# Nanobody design against a Bacteroidota four helix bundle protein

Target, a four helix bundle protein from Bacteroidota: MNTERLPKEQFAELFRQRTKRLALDVIKFSKQLPKTEEAVIMKRQLLRSATSVAANYRAACRARSSAEFYAKLSIVVEEADESLFWLELLEESGTTSAVSVQALKQEFTEVLSTMAKARKSMSN

Starting nanobody (VHH), numbered sequentially along the chain: EVQLVESGGGLVQPGRSLTLSCAASGFNISSSYMGWYRQAPGKQRELVAAILAKEIKYADSVKGRFTISRDNAKNSIYLQMNSLRPEDTALYYCAAAEGYLLGFYWGQGTQVTVSS

Here is the predicted structure of the unmutated complex.
């Protein structure tokens, strides 16, 4: 059974790419939304939070201290959860279908879980 | 319990191909960091190829020759190694992780030897 640790940079590089791809997927998804007032408002909020996930994880990777890294990860967790909230509202308001948001919700859930676990491991 | 079982290693001639497999159990590989690492005698373990969701990275020394892939239905990753060279001789390990600060789970390794 192997529990060796590896350089964090290898994981971090791929995770930066993953969160950037997720942001691009949200941008692509948002182009399909209707132009009703509530859809425009929710689209704006989702775009802000989803792109913030990627930007703040990238910033976290350049943190100069453990405290700064923890703070940036907390922002990533917060923005990922907010992105889930906007996707839920888009679905539950009938603005888009459950099928349309399923992959995005899954991806934000996984990002949220991964970052929450990383943050928790820093507290120990 | 997380388990990683590598297979497919062996002795091959330079220029030939070999496919490594890593079967995972105890977690869902579709969203996990999975990678192939190798360790040559007297050298440190190094990344060969890694996959996280749709993102893939290769070591510069293997780009264009090696391909990592994932089969979610079989909960497995693969390493297709083409145009093998003596320098590729190493013990190849499968690795998995779920997070940035979490430890990696490792297989026991499969030996690849490239020799005339």
């Amino acid at each position: 059974m192997n529990t060796e640790r590896l350089p964090k940079e290898q994981f971090a590089e791929l995770f930066r790419q993953r969160t950037k791809r997720l942001a691009l997927d949200v941008i692509k998804f948002s182009k399909q939304l209707p132009k009703t007032e509530e859809a425009v408002i929710m689209k704006r909020q989702l775009l802000r939070s989803a792109t913030s996930v990627a930007a703040n994880y990238r910033a976290a990777c350049r943190a100069r201290s453990s405290a700064e890294f923890y703070a940036k990860l907390s922002i990533v967790v917060e923005e990922a959860d907010e992105s889930l909230f906007w996707l839920e509202l888009l679905e539950e308001s009938g603005t888009t279908s459950a099928v349309s948001v399923q992959a995005l919700k899954q991806e934000f859930t996984e990002v949220l879980s991964t970052m929450a676990k990383a943050r928790k491991s820093m507290s120990n | 319990e997380v388990q990683l079982v590598e297979s497919g290693g062996g002795l091959v001639q330079p220029g030939r191909s070999l496919t490594l497999s890593c079967a995972a159990s105890g977690f869902n590989i579709s969203s996990s960091y999975m990678g192939w690492y190798r360790q040559a005698p007297g050298k440190q373990r190094e990344l060969v190829a890694a996959i996280l969701a749709k993102e893939i990275k290769y070591a510069d020394s293997v780009k264009g020759r090696f391909t990592i892939s994932r089969d979610n239905a079989k909960n497995s990753i693969y390493l297709q190694m083409n145009s093998l060279r003596p320098e590729d001789t190493a013990l190849y390990y499968c690795a998995a992780a779920e997070g940035y600060l979490l430890g990696f789970y490792w297989g026991q390794g499969t030996q690849v030897t490239v020799s005339s």

All structures and effects on binding described here come from computational prediction and scoring, not from measurement.

## CDR1 and CDR2 around target Leu14

Step 1, L52W in CDR2, is predicted to impair binding severely relative to the starting design, which remains the reference. Binder Leu52 rests against Leu14 and Phe15 on a target helix, whereas the tryptophan variant cannot be placed reliably. The indole is probably too large for this hydrophobic patch.

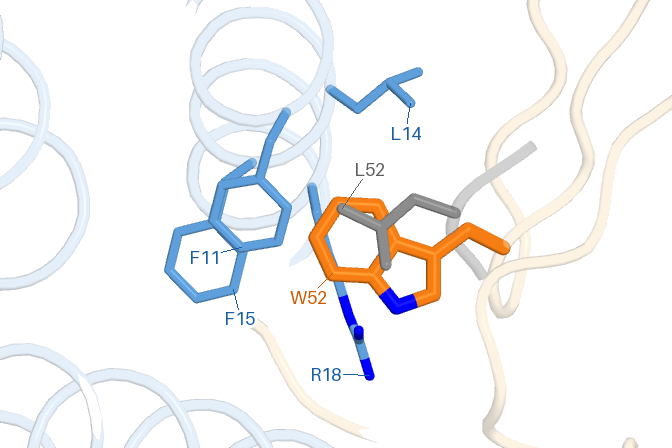
L52W, with the old side chain in gray, the new one in orange and target Phe11, Leu14, Phe15 and Arg18 in blue. The close-ups each come from a single predicted structure, whose polar contacts are dashed; a bond that most other predictions lack is treated as absent in the text.

In step 2, the adjacent mutation I51W, predicted affinity decreases sharply. Binder Ile51 only grazes target Leu14, and the variant has no dependable pose. With so little direct contact to lose, the added bulk may instead disturb the shape of CDR2.

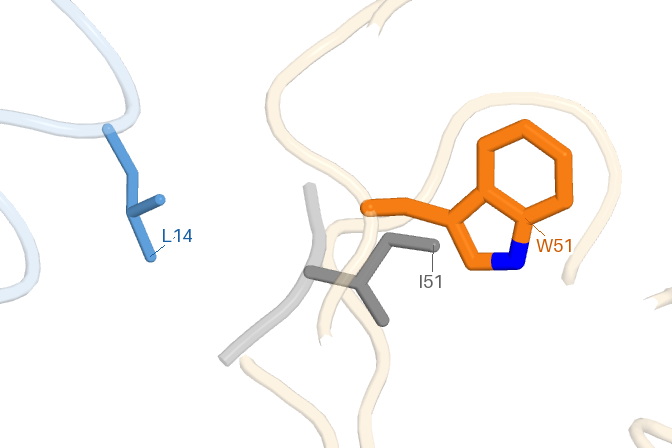
I51W beside target Leu14.

Step 3, Y33F in CDR1, is predicted to improve binding and becomes the reference. Binder Phe33 keeps the tyrosine's contacts with target Phe11 and Leu14 and adds Gln10. In the binder framework, Tyr37 gains target Pro7 and Arg45 gains target Thr3. Removing the hydroxyl plausibly lets the ring settle better against a largely nonpolar surface.

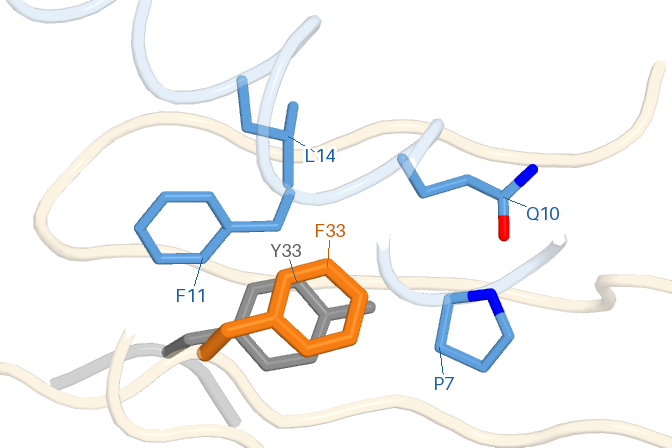
Y33F with target Pro7, Gln10, Phe11 and Leu14.

Step 4, A50W in CDR2, is far inferior by the score. Binder Ala50 has only marginal contact with target Leu14, and no reliable complex emerges with tryptophan. A small residue that makes little contact does not necessarily have room around it for a large one.

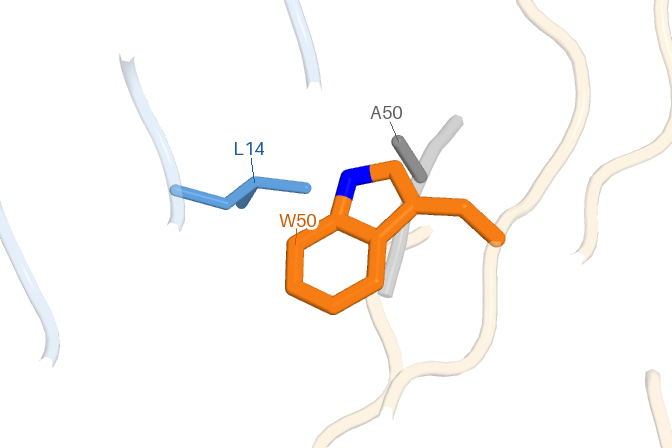
A50W beside target Leu14.

## The charged side of CDR2 and the other loops

With E55V in CDR2, step 5, predicted affinity decreases. Binder Val55 still lies against target Leu14, Gln17 and Arg18, but cannot form the glutamate's salt bridge to target Arg21. Elsewhere, binder Lys57 gains target Leu14 and binder Arg45 loses target Thr3. The missing charge pair is the likeliest cost, and glutamate stays.

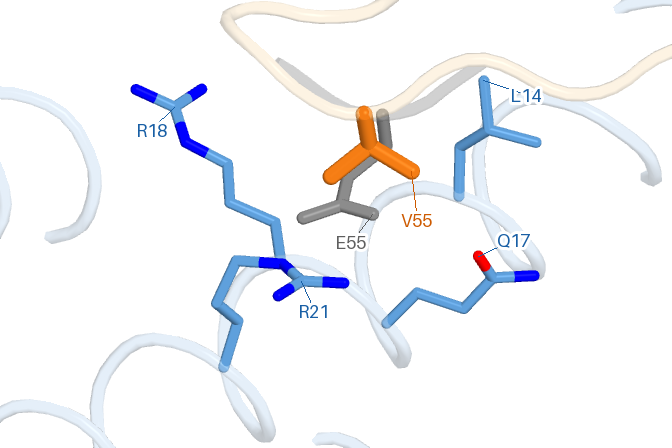
E55V with target Leu14, Gln17, Arg18 and Arg21.

Step 6, S31N/K54R/L101G, changes all three CDRs and is superior by the score, giving a new reference. Where binder Ser31 only brushes target Arg18 and Glu110, Asn31 hydrogen-bonds to the first and packs against the second. Binder Lys54 has no consistent contact in the previous reference, while Arg54 forms a salt bridge with target Asp25 and lies against target Arg21 despite their like charges. Binder Gly101 gives up the leucine's contacts with target Phe69 and Met122 and just reaches Ser121. The gain cannot be assigned to any one of the three mutations.

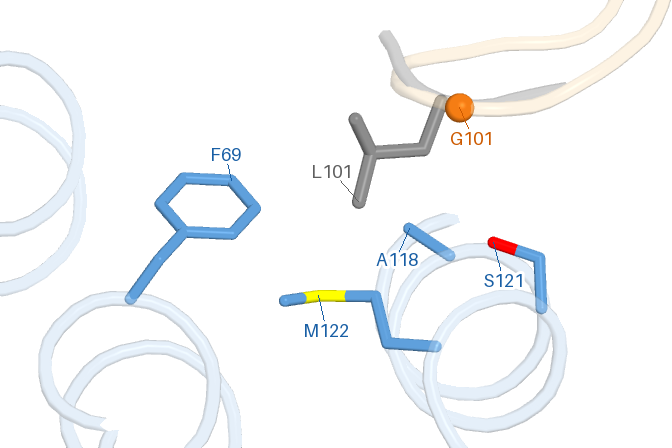
L101G with target Phe69, Ala118, Ser121 and Met122.

Step 7, R54I, is predicted to impair binding greatly. The binder loses the arginine's contacts with target Arg21 and Asp25 and adopts a different pose, in which Ile54 touches target Glu78 and makes a backbone hydrogen bond to it. This suggests that Arg54 helps hold the original orientation.

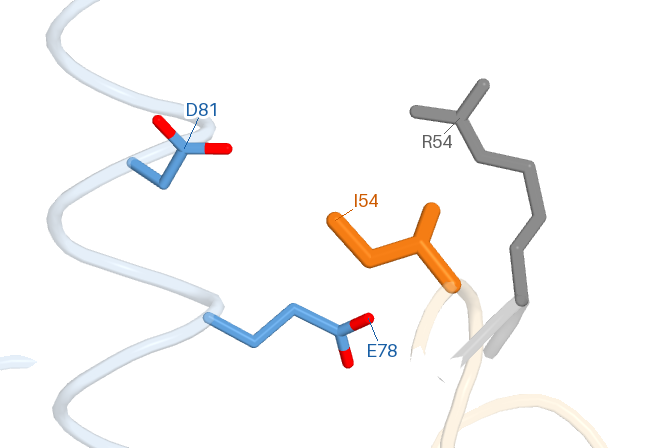
R54I with target Glu78 and Asp81, the old binder superimposed on the new pose.

K57N in CDR2, step 8, is inferior by the score. Binder Lys57 packs against target Glu13 and forms a salt bridge with it, whereas the shorter, neutral asparagine only skims target Gln10, Glu13 and Leu14. A new contact between binder Gln44 and target Met1 apparently does not compensate.

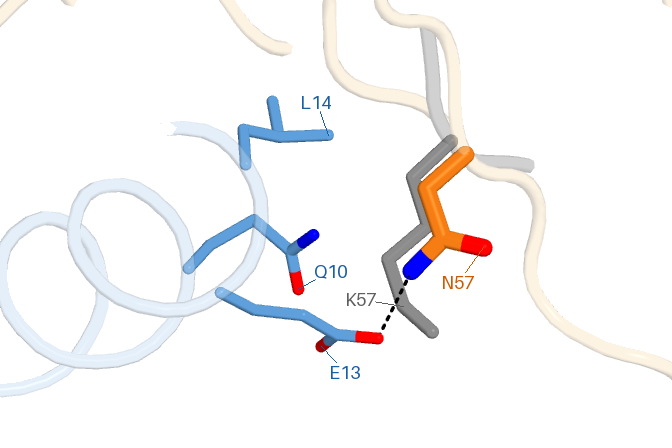
K57N with target Gln10, Glu13 and Leu14.

In step 9, R54Q, predicted affinity decreases. Binder Gln54 stays against target Arg21 and removes the nearby like charge, but loses the salt bridge to target Asp25. That bridge seems to be worth more than any repulsion costs.

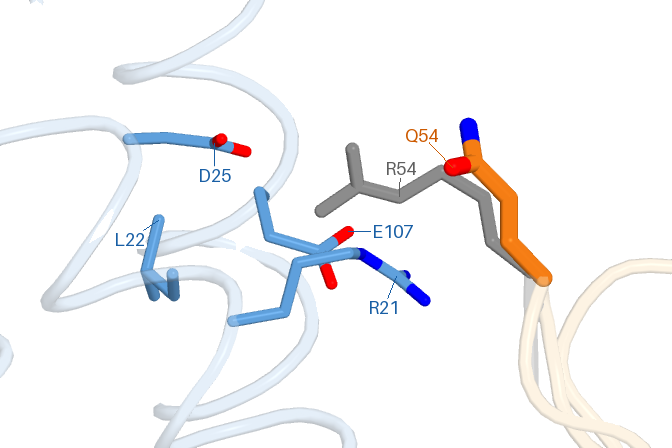
R54Q with target Arg21, Leu22, Asp25 and Glu107.

Step 10, K57L, leaves predicted affinity about the same, so the reference keeps lysine. Binder Leu57 trades the salt bridge with target Glu13 for packing against target Gln10 and Leu14. Taken with K57N, this suggests that either a charge pair or nonpolar packing can serve here, and asparagine supplies neither.

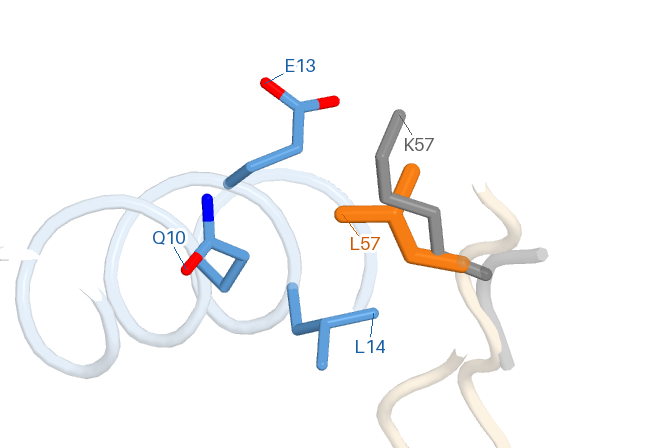
K57L with target Gln10, Glu13 and Leu14.

Step 11, R54Y, is far inferior by the score. The variant has no trustworthy pose to compare with the arginine's contacts at target Arg21 and Asp25. Like glutamine and isoleucine, tyrosine lacks a positive charge, and its rigid ring may also fit less easily than a flexible polar chain.

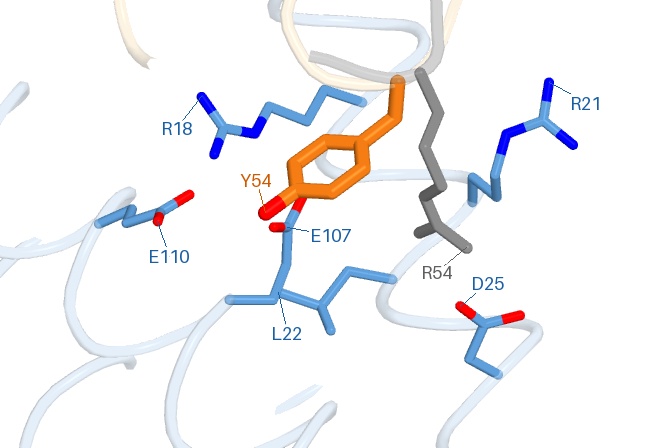
R54Y superimposed on the earlier design's pose, with target Arg18, Arg21, Leu22, Asp25, Glu107 and Glu110.

With E55S, step 12, predicted affinity decreases steeply. Binder Ser55 touches target Leu14 and hydrogen-bonds to its backbone, but loses the glutamate's contacts with target Gln17, Arg18 and Arg21, including the salt bridge. Binder Arg54 and Phe104 also lose their packing against target Arg21 and Lys8, respectively. Valine retains more packing and costs less, so both charge and side-chain size probably matter.

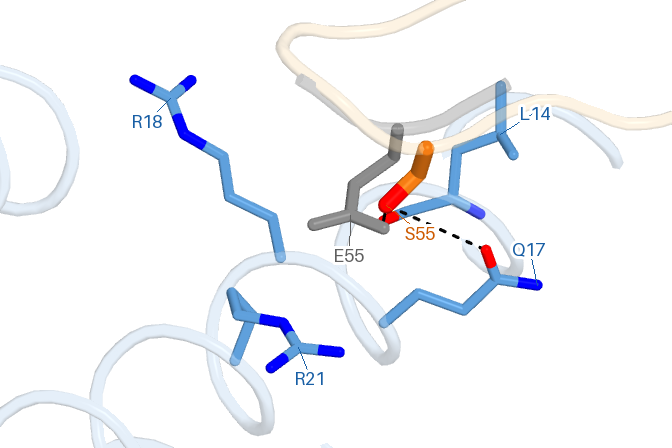
E55S with target Leu14, Gln17, Arg18 and Arg21.

Step 13, I56M in CDR2, is predicted to impair binding. Both side chains only graze target Leu14, with methionine also brushing Gln17, and binder Tyr37 loses target Leu6. These small differences do not clearly explain the result.

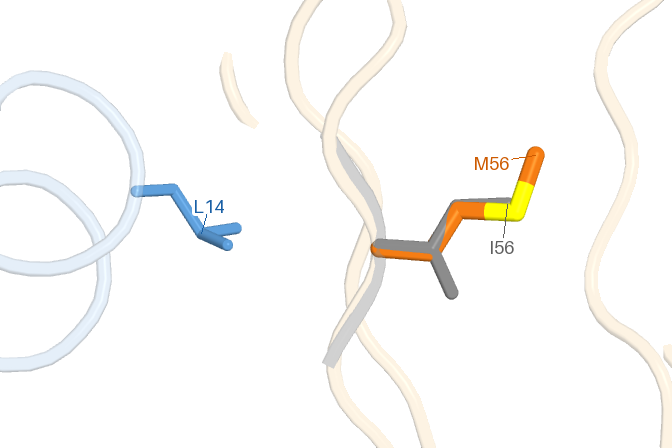
I56M beside target Leu14.

## CDR3, CDR1 and the surface around target Phe11

Step 14, E98D in CDR3, is predicted to improve binding and is carried forward. Neither acidic side chain contacts the target consistently. Nearby, binder Ala97 gains target Phe11, binder Leu102 gains target Ala118, and binder Tyr100 exchanges target Phe69 for Lys117. The shorter side chain may act indirectly by changing how the loop sits.

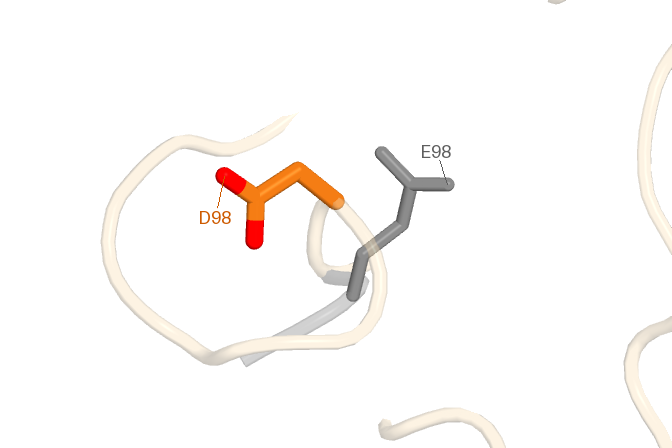
E98D, with no target residue close enough to be drawn.

Step 15, E55V/G101Q/L102N, is inferior by the score. Binder Val55 again lacks the salt bridge to target Arg21, binder Gln101 makes only glancing contacts as glycine does, and binder Asn102 loses the leucine's packing against target Ala118. Binder Asn31 gains a hydrogen bond to target Thr114, but binder Arg54, Phe104 and Trp106 each lose a contact. E55V is unfavorable alone in step 5 and may contribute here, while the CDR3 mutations are not tested separately.

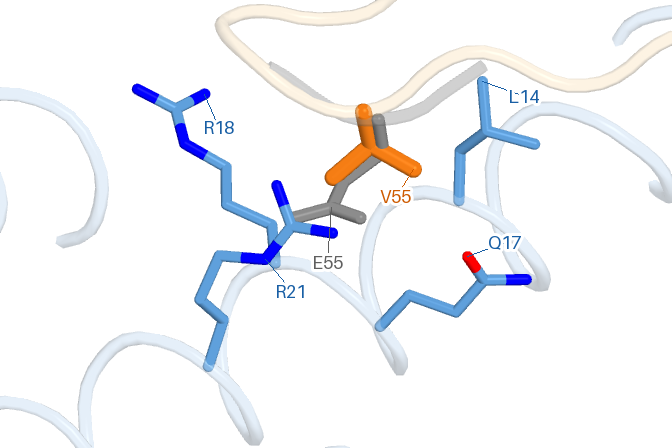
The E55V mutation of step 15, with target Leu14, Gln17, Arg18 and Arg21.

G103K in CDR3, step 16, is about level by the score and is not adopted. Binder Gly103 just reaches target Glu4, and lysine finds no stable partner. An acidic residue nearby is no guarantee of a salt bridge.

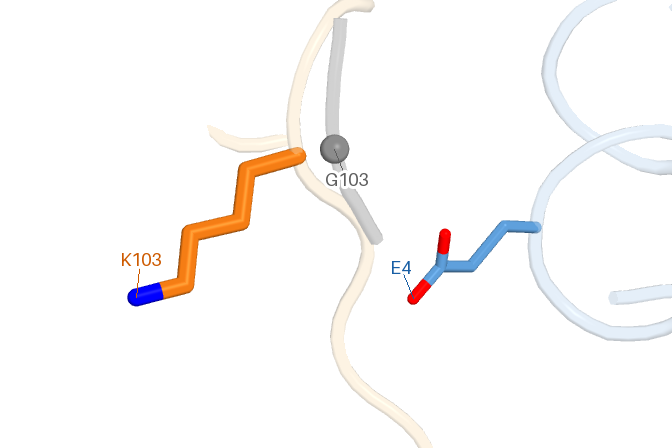
G103K near target Glu4.

In step 17, F33M in CDR1, predicted affinity decreases. Binder Met33 keeps target Gln10 and Phe11 but exchanges Leu14 for Pro7. Binder Asn31 and Phe104 lose their packing against target Glu110 and Phe11, respectively, although binder Arg45 gains target Thr3. Together with Y33F, this points to a preference for a flat, nonpolar ring.

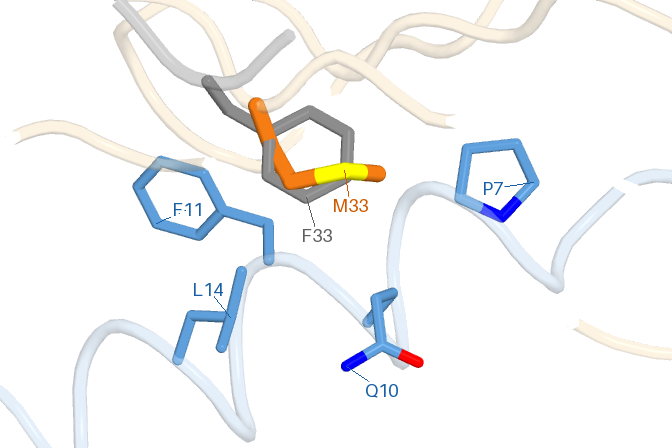
F33M with target Pro7, Gln10, Phe11 and Leu14.

With S30G in CDR1, step 18, predicted affinity increases, and the variant becomes the reference. Neither serine nor glycine makes a lasting target contact, but binder Leu52 now also reaches target Arg18. Glycine may allow a more favorable loop conformation, though the contacts alone do not establish the cause.

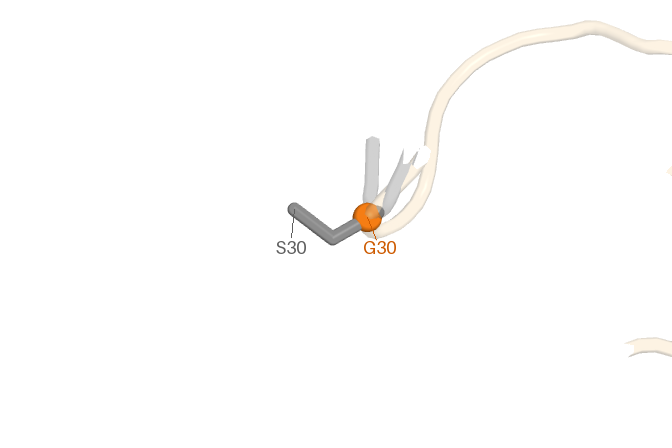
S30G, with no target residue close enough to be drawn.

## The whole interface

The best design carries S30G/S31N/Y33F/K54R/E98D/L101G. It is far superior to the starting design by the score, and its interface is predicted with confidence.

Final sequence: EVQLVESGGGLVQPGRSLTLSCAASGFNIGNSFMGWYRQAPGKQRELVAAILAREIKYADSVKGRFTISRDNAKNSIYLQMNSLRPEDTALYYCAAADGYGLGFYWGQGTQVTVSS

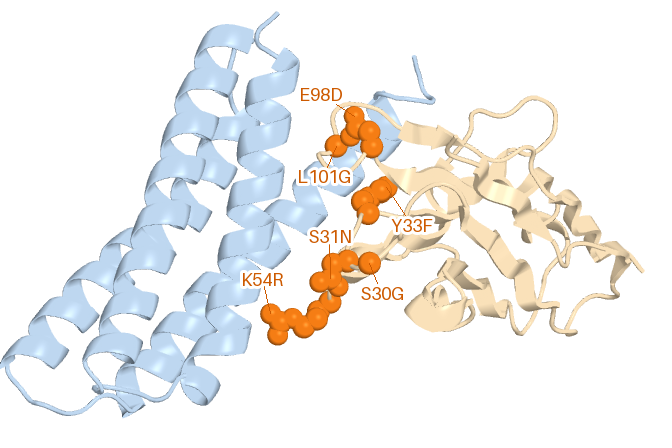
The final complex, with the target in pale blue, the binder in pale orange and side chains that differ from the start as orange spheres.

The predictions favor a closely fitted nonpolar center over target Phe11, Leu14 and Phe15, built from phenylalanine at binder position 33 and leucine at 52. Binder Tyr37, Leu47, Ala97, Phe104 and Trp106 extend the contact across the target's N-terminal region, with Tyr37 hydrogen-bonding to target Gln10. Binder Tyr100 and Leu102 cover the C-terminal helix around target Ala118.

Beside this center, they favor long side chains of complementary charge: binder Arg54 for target Asp25, binder Glu55 for target Arg21, and binder Lys57 for target Glu13, although leucine does about as well at 57. Binder Gly30 and Asp98 are favored without steady contacts of their own. Binder Asn31, which hydrogen-bonds to target Glu110 in the final model, and binder Gly101 are supported only as part of a combination.

On the binder, the predictions argue against tryptophan at positions 50 to 52, neutral replacements at 54 or 55, asparagine at 57, and methionine at 33 or 56.